# Mutations at the interface of a nanobody and an anti-sigma factor antagonist

The target was an anti-sigma factor antagonist from Mycobacteriales.

Target sequence: MTADESGLGPQHFDVIVEWRDQDVVLSVSGELDLVTAPDLSESVALVLEKSPSAVVIDLSDVGFLASAGMSLLASTHQQLGGTAGFAVVADGPATGRPLTLVGLDEVFGIYATVDEALVAIHAGRS

Starting nanobody, numbered sequentially along the chain: QVQLVESGGSLVQPGGSLRLSCAASGRTFILLEIGWFRQAPGKEREFVAAIEIANDATNYADSAKGRFTLSRDNTKNTVYLQMNSLKPDDTAVYYCAAGVIEIDEKKLYTKYYWGQGTQVTVSS

Folding the sequences together gives this model.
């Protein structure tokens, strides 16, 4: 919808996938926007093929979170539909505050650290 | 379920100014971005300007830079487009558009909504 994808080439953007037993953590770095969200979406699709018990998307190293990234987080939560735990790790002004400001903290869990996210997901699974 | 209401379109002389407004309302939605497109007769609809709600990032089309300014009222889900130094080429119907996450019975839908448009005419 916006023109911001035409004004920037790719930033240094990366997704690192880490399995912790049946849980998966996707650690994202760089800027999460219309240009880069498809790369994260592809990584999510690949890990979901393995039927994880929990999916944590860690935005701790994300310097900018645009609406396209927020849409992807919401759609990932919807796609899981309760078949796995879902949480986002985000803290501070680049990620956590924007997510809370638009109200996504009422849709899925947002935590300061991966360990807190996994504890919360594990506690809700019983 | 989201409704966009535009206002402020008018007839003005070249060099004049207008301020358009767009208010988003409805139940159970998360507003992610809101902005303006325009369409002149016989032309394709084109992007003018938009703002992302969470980070206040603004984007302007080249034709708008330096002349048009977006602002918003956070408390009312309202965006304004201040248009200065208007030219006949700015004559168009201006449409408000919003990207939202709509929540319906605990399901999430990403949707784009359009207003009905407001006419801006710049002529001597």

Nothing was measured in a laboratory, and every structure and outcome is a computed prediction.

## 1. Gly99Gln

With Gly99Gln introduced into CDR3, the nanobody was predicted to be about as tight a partner as the starting design. Glycine had made no steady contact, and glutamine only grazed the target's helical residues Ser67 and Ser71. The binder's Leu32 and Thr110 gained packing and a hydrogen bond, respectively, with Ser71. There appeared to be room for a polar side chain here, but the mutation was not retained.

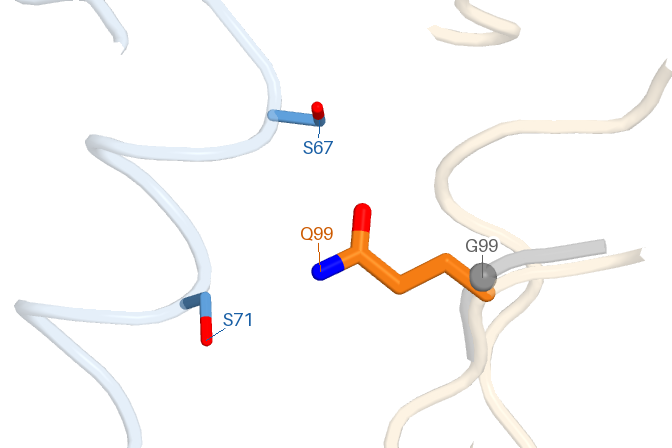
Gly99Gln beside target Ser67 and Ser71, with the old side chain in gray, the new one in orange and target residues in blue. Each close-up shows one of several predicted models, with close polar atoms joined by dashes; the text goes by what most predictions agree on, which may be fewer bonds.

## 2. Leu32Asn and Ala54Phe

After Leu32Asn in CDR1 and Ala54Phe in CDR2, predicted binding was far worse than that of the starting design, and the binder could not be placed reliably. Leu32 had rested against the target's Ser67 and Met70, and Ala54 against its Met70 and Pro98. A polar amide may have suited the methionine poorly, or a phenyl ring may have overfilled the space of a methyl group. The effects could not be separated, and both mutations were discarded.

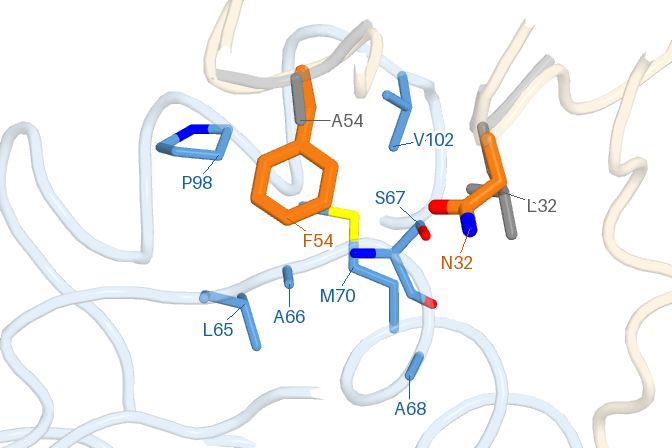
Ala54Phe and Leu32Asn, laid onto the earlier design's pose, near target Ser67, Met70, Pro98 and Val102.

## 3. Ala50Asn

The CDR2 mutation Ala50Asn produced essentially no change in predicted binding. Neither residue touched the target consistently, so the amide apparently had no partner across the interface. The binder's Leu32 again reached target Ser71, but the starting design remained the best so far.

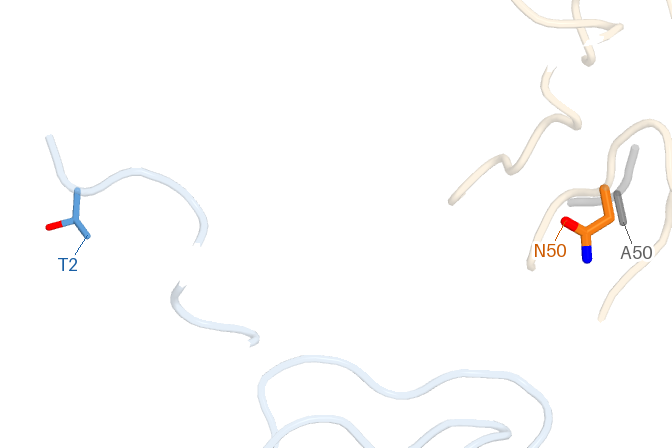
Ala50Asn, shown with target Thr2.

## 4. Ala97Tyr

The design carrying Ala97Tyr, at the base of CDR3, was predicted to bind more weakly than the best design so far. Neither side chain made steady contact with the target, leaving the loss unexplained by the interface. The large ring may have disturbed the support of the binder's own loops. Alanine was kept.

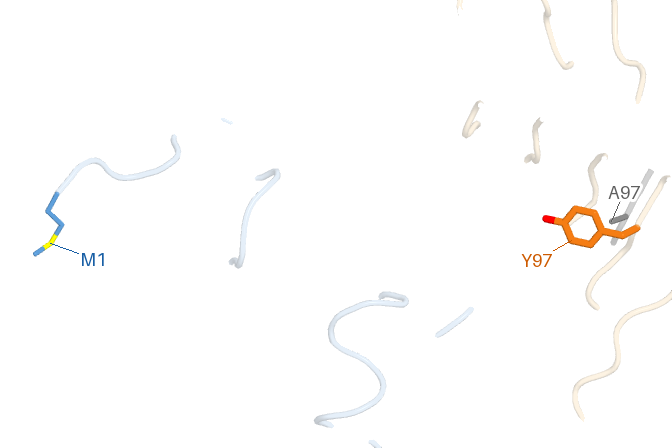
Ala97Tyr, shown with target Met1.

## 5. Ile30Met

Following Ile30Met in CDR1, the binder was expected to hold the target far more weakly, and no dependable arrangement of the complex emerged. Ile30 had lain against the target's hydrophobic Val102 and Leu104. Since methionine is also nonpolar, this patch probably required a particular shape, which the compact, branched isoleucine supplied better than a long, flexible chain. The mutation was dropped.

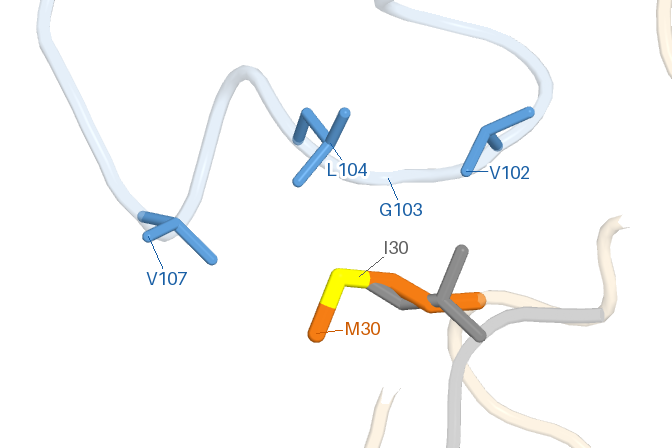
Ile30Met near target Val102, Gly103, Leu104 and Val107.

## 6. Ala98Arg

Placing Ala98Arg in CDR3 made the nanobody a looser predicted partner, with an uncertain position on the target. Ala98 had no steady target contact to lose. As at position 97, a bulky replacement may have upset the base of the loop, although the contacts could not establish this. The starting design was retained.

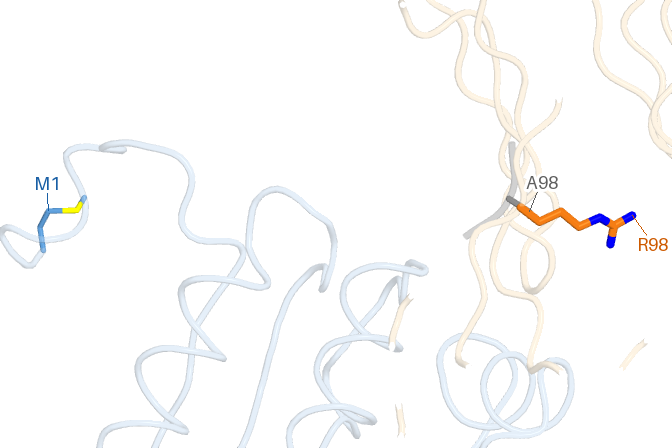
Ala98Arg, shown with target Met1.

## 7. Leu32Pro and Leu108Arg

Binding after Leu32Pro and Leu108Arg was computed to be far worse than that of the best design so far, with no reliable docking. Leu32 had covered the target's Ser67 and Met70. In CDR3, Leu108 had sat against target Ala74 and Val107 while its backbone hydrogen-bonded to Gln78. Proline could have distorted CDR1, and arginine would have brought charge to a nonpolar patch. Either might have accounted for the loss, and neither was kept.

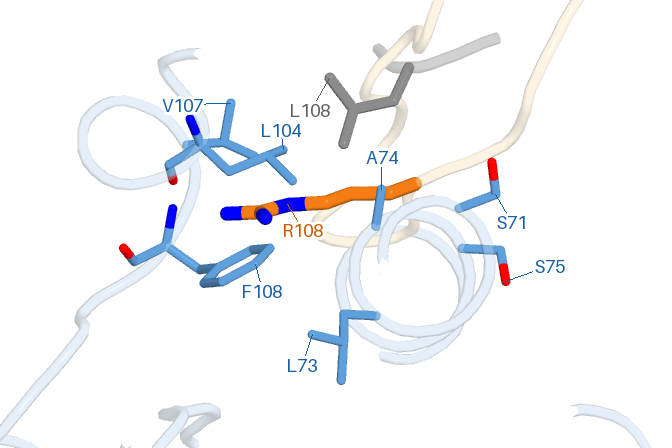
Leu108Arg, laid onto the earlier design's pose, near target Ala74, Leu104, Val107 and Phe108.

## 8. Glu52Lys

For Glu52Lys in CDR2, the predicted change was a large decrease in binding, and the complex could not be modelled with confidence. Glu52 had lain against the target's Ala66 and hydrogen-bonded to the backbone of Ser67, where a loop enters a helix. Exposed backbone NH groups at the start of a helix suit a carboxylate, whereas the positive amine of lysine cannot accept their hydrogen bonds. This probably explained the loss, and glutamate stayed.

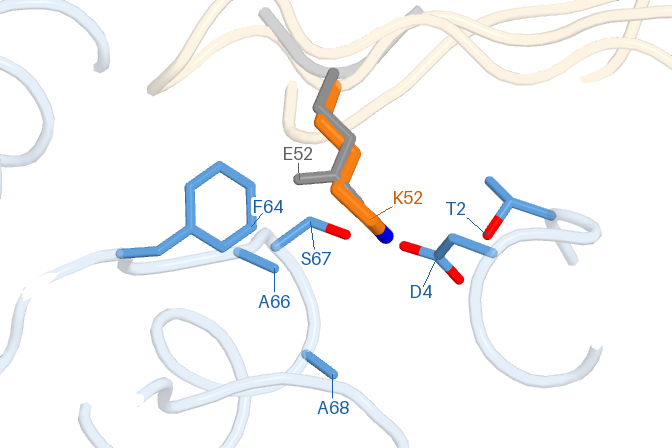
Glu52Lys, laid onto the earlier design's pose, near target Phe64, Ala66, Ser67 and Ala68.

## 9. Gly99His and Thr110Pro

The design combining Gly99His and Thr110Pro, both in CDR3, was predicted to bind more strongly than the starting design. His99 lightly touched the target's Ser67 and Ser71, where glycine had made no steady contact. Thr110 had brushed Ser71, and proline brushed both Ser71 and Ser75. Elsewhere, the binder's Leu32 gained packing with target Ser71, and its Ile101 with target Leu104.

Replacing a flexible glycine and adding a rigid proline may have settled CDR3 against the target. Glutamine at position 99 had made similar light contacts without benefit, so merely filling that space seemed insufficient. Neither mutation could be credited individually, and both were carried forward in the new best design so far.

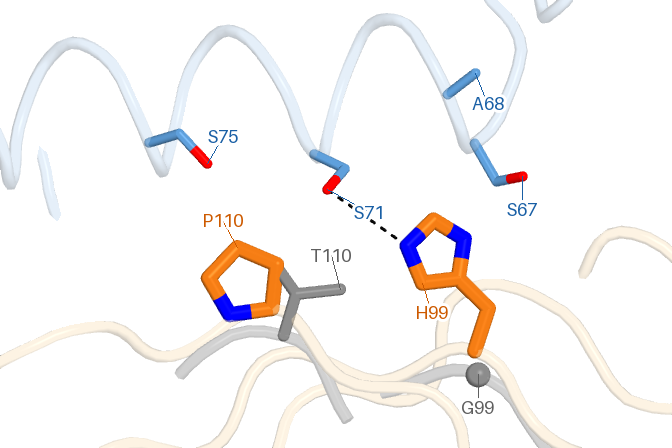
Gly99His and Thr110Pro beside target Ser67, Ala68, Ser71 and Ser75.

## 10. Leu31Thr and Glu33Thr

Following Leu31Thr and Glu33Thr in CDR1, predicted binding was weaker than that of the best design so far. Thr31 grazed the target's Val102 as leucine had, and Thr33 preserved the hydrogen bond from glutamate to target Ser67. The binder's Leu108 and Tyr109 gained packing with target Phe108 and Gln78, respectively, while its Asn55 lost contact with target Phe64. These mixed changes offered no clear explanation, and the pair was discarded.

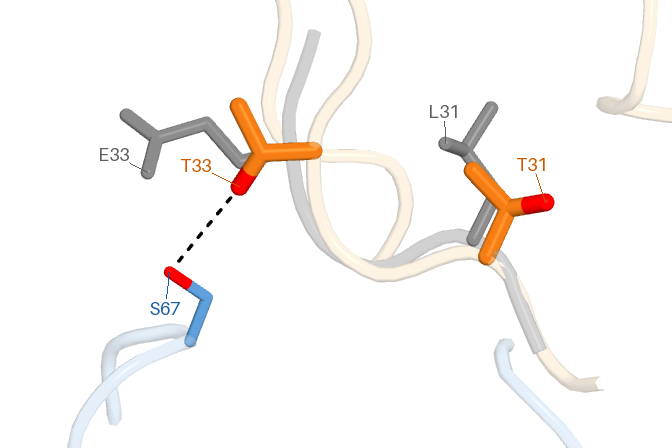
Glu33Thr and Leu31Thr, shown with target Ser67.

## 11. Ile30Leu and Glu52Arg

With Ile30Leu and Glu52Arg introduced, the nanobody was expected to be a far looser partner, and its placement became unreliable. Leucine shifted the branch point of the side chain that had met target Val102 and Leu104. Arginine reversed the charge beside target Ala66 and Ser67, as lysine had. The earlier single mutations had shown both positions to be sensitive, but the effect of leucine itself remained unknown. Neither mutation was retained.

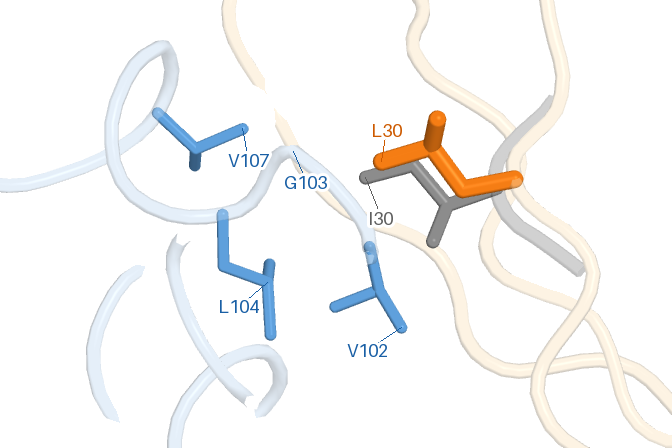
Ile30Leu, laid onto the earlier design's pose, near target Val102, Gly103, Leu104 and Val107.

## 12. Ala54Gly

Predicted binding after Ala54Gly was better than that of the best design so far. Alanine had pressed against the target's Met70 and Pro98, whereas glycine lightly touched these residues along with Leu101 and Val102. The binder's Ala57 also regained packing with target Phe64, a contact present in the starting design.

Removing the methyl group may have relieved crowding or allowed CDR2 a more comfortable backbone conformation. Either reading was compatible with the earlier loss in the design containing Phe54. The mutation was carried forward.

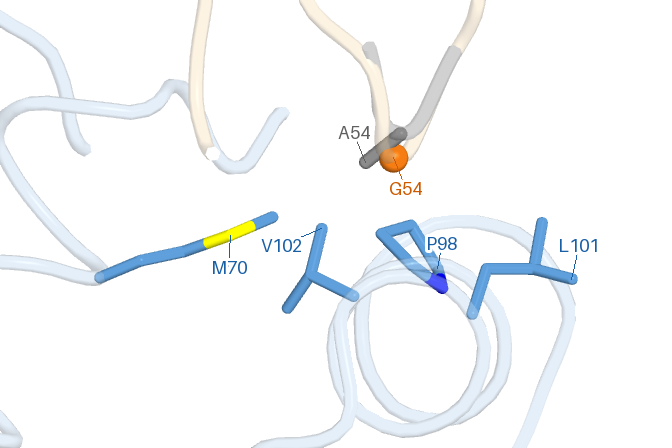
Ala54Gly beside target Met70, Pro98, Leu101 and Val102.

## 13. Ile53Val and Leu108Ile

Together, Ile53Val and Leu108Ile left predicted binding about the same. In CDR2, Val53 met the target's Val102 just as isoleucine had. Ile108 kept the contacts with target Ala74 and Val107 and the backbone hydrogen bond to Gln78, and it also leaned against Gln78. The binder's His99 gained a hydrogen bond to target Ser71. Both sites appeared to tolerate a similar branched, nonpolar residue, but the mutations were not adopted.

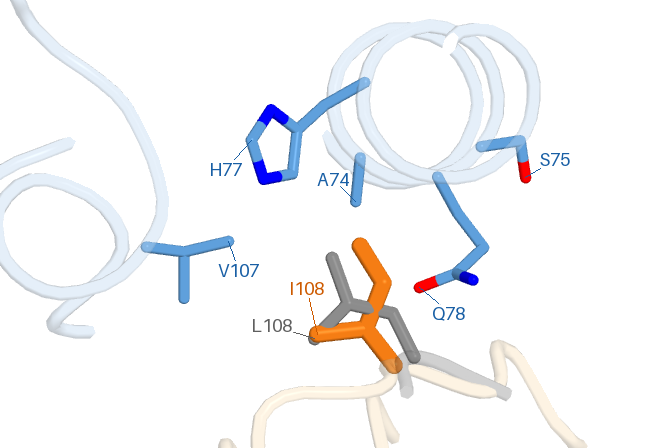
Leu108Ile beside target Ala74, Gln78 and Val107.

## 14. Ile101Met and Leu108Thr

The design with Ile101Met and Leu108Thr was computed to bind far more weakly than the best design so far. The binder's Ile101 had rested against target Ala74 and Leu104, but methionine lay against Ser71 instead. Thr108 retained contact with target Val107 and added a hydrogen bond to Gln78 alongside the backbone one, yet it lost the packing with Ala74. The extra polar contact apparently could not compensate for reduced hydrophobic coverage, although the share of each mutation was unknown. Both were dropped.

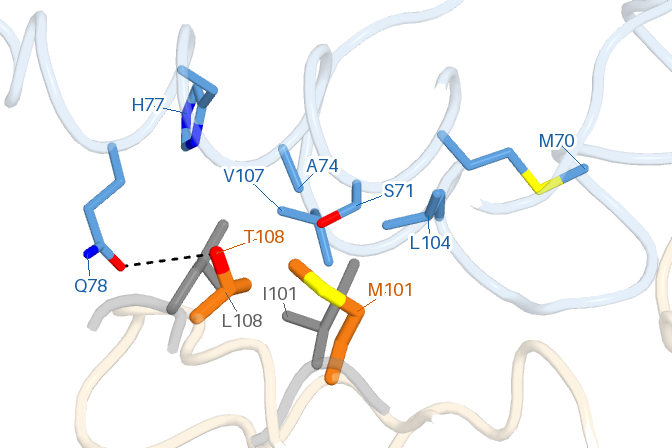
Leu108Thr and Ile101Met near target Ser71, Ala74, Gln78, Leu104 and Val107.

## 15. Glu33Ala and Leu108Val

Following Glu33Ala and Leu108Val, the binder was predicted to hold the target more strongly. Ala33 gave up the hydrogen bond to target Ser67 and only skimmed that residue, while the binder's Glu52 gained packing against it. Val108 preserved the contacts with target Ala74 and Val107 and the backbone bond to Gln78, and added packing with Gln78. The binder's Asn55 lost its contact with target Phe64 and its hydrogen bond to the Leu65 backbone.

The lost hydrogen bonds thus appeared dispensable. Valine resembles threonine in shape but is nonpolar, which may have suited the surface around target Ala74. Isoleucine had made the same contacts in a design without any gain, however, so the improvement could not be assigned to valine. Both mutations were carried forward.

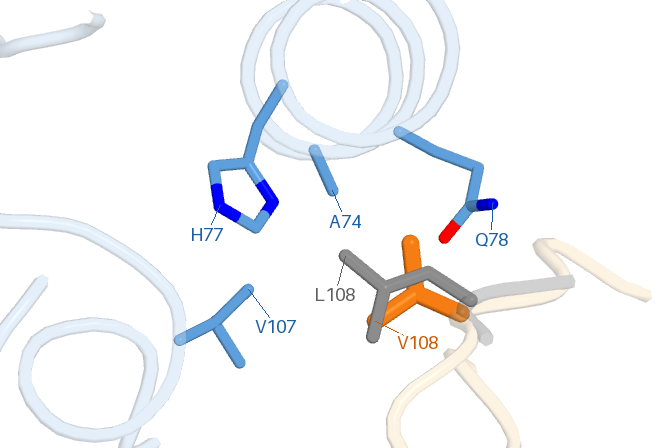
Leu108Val beside target Ala74, His77, Gln78 and Val107.

## 16. Glu52His and Gly54Ser

Introducing Glu52His and Gly54Ser made the nanobody a far looser predicted partner than the best design so far. His52 retained the contacts with target Ala66 and Ser67, including the backbone hydrogen bond, but lacked the negative charge. Ser54 pressed against target Pro98, where glycine had lightly touched Pro98, Leu101 and Val102, and the binder's Ala57 lost contact with target Phe64. Loss of the carboxylate and renewed crowding at position 54 were both plausible causes, and neither mutation was kept.

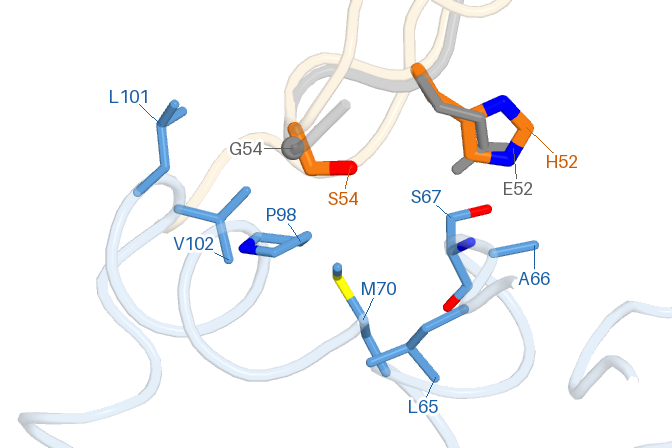
Glu52His and Gly54Ser near target Ala66, Ser67, Pro98, Leu101 and Val102.

## The final design and the preferences of the target

The best design overall was design 15, which carried Glu33Ala, Ala54Gly, Gly99His, Leu108Val and Thr110Pro. It was predicted to bind far better than the starting nanobody, with a confidently modelled interface.

Final sequence: QVQLVESGGSLVQPGGSLRLSCAASGRTFILLAIGWFRQAPGKEREFVAAIEIGNDATNYADSAKGRFTLSRDNTKNTVYLQMNSLKPDDTAVYYCAAHVIEIDEKKVYPKYYWGQGTQVTVSS

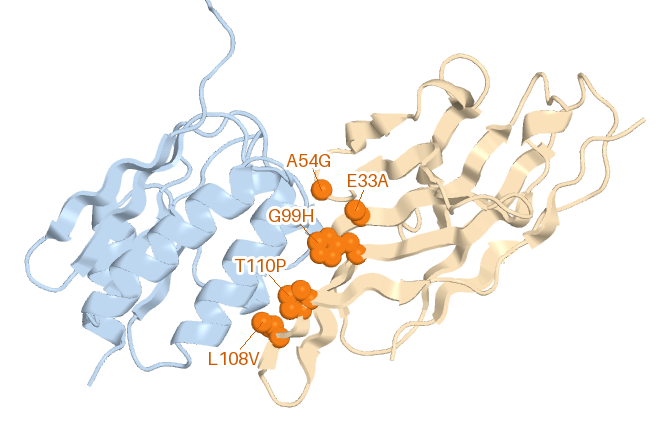
The final complex, with the target in pale blue, the binder in pale orange and side chains that differ from the start as orange spheres.

The predictions favored branched, nonpolar side chains against the target's helices. The binder's Ile30, Ile53 and Ile101 covered the patch formed by target Val102 and Leu104, while its Leu32 spanned Ser67, Met70, Ser71 and Val102. Position 108 accepted valine, leucine or isoleucine against target Ala74 and Val107, with its backbone bonded to Gln78, which the binder's Lys107 also touched.

Around target Ser67, the predictions favored glutamate at binder position 52 to meet the backbone, whereas position 33 could be alanine. His99, which hydrogen-bonded to Ser67 in the final model, was favored in combination with Pro110. Glycine was preferred at position 54, with the nearby Ala57 resting on target Phe64.

The predictions argued against methionine at binder position 30, positive charge at position 52 and bulky residues at positions 97 and 98. Less certainly, because these mutations came in pairs, they disfavored asparagine or proline at 32, histidine at 52, residues larger than alanine at 54, methionine at 101 and polar or charged residues at 108. Overall, they favored a close hydrophobic fit around the Glu52 anchor over additional hydrogen bonds.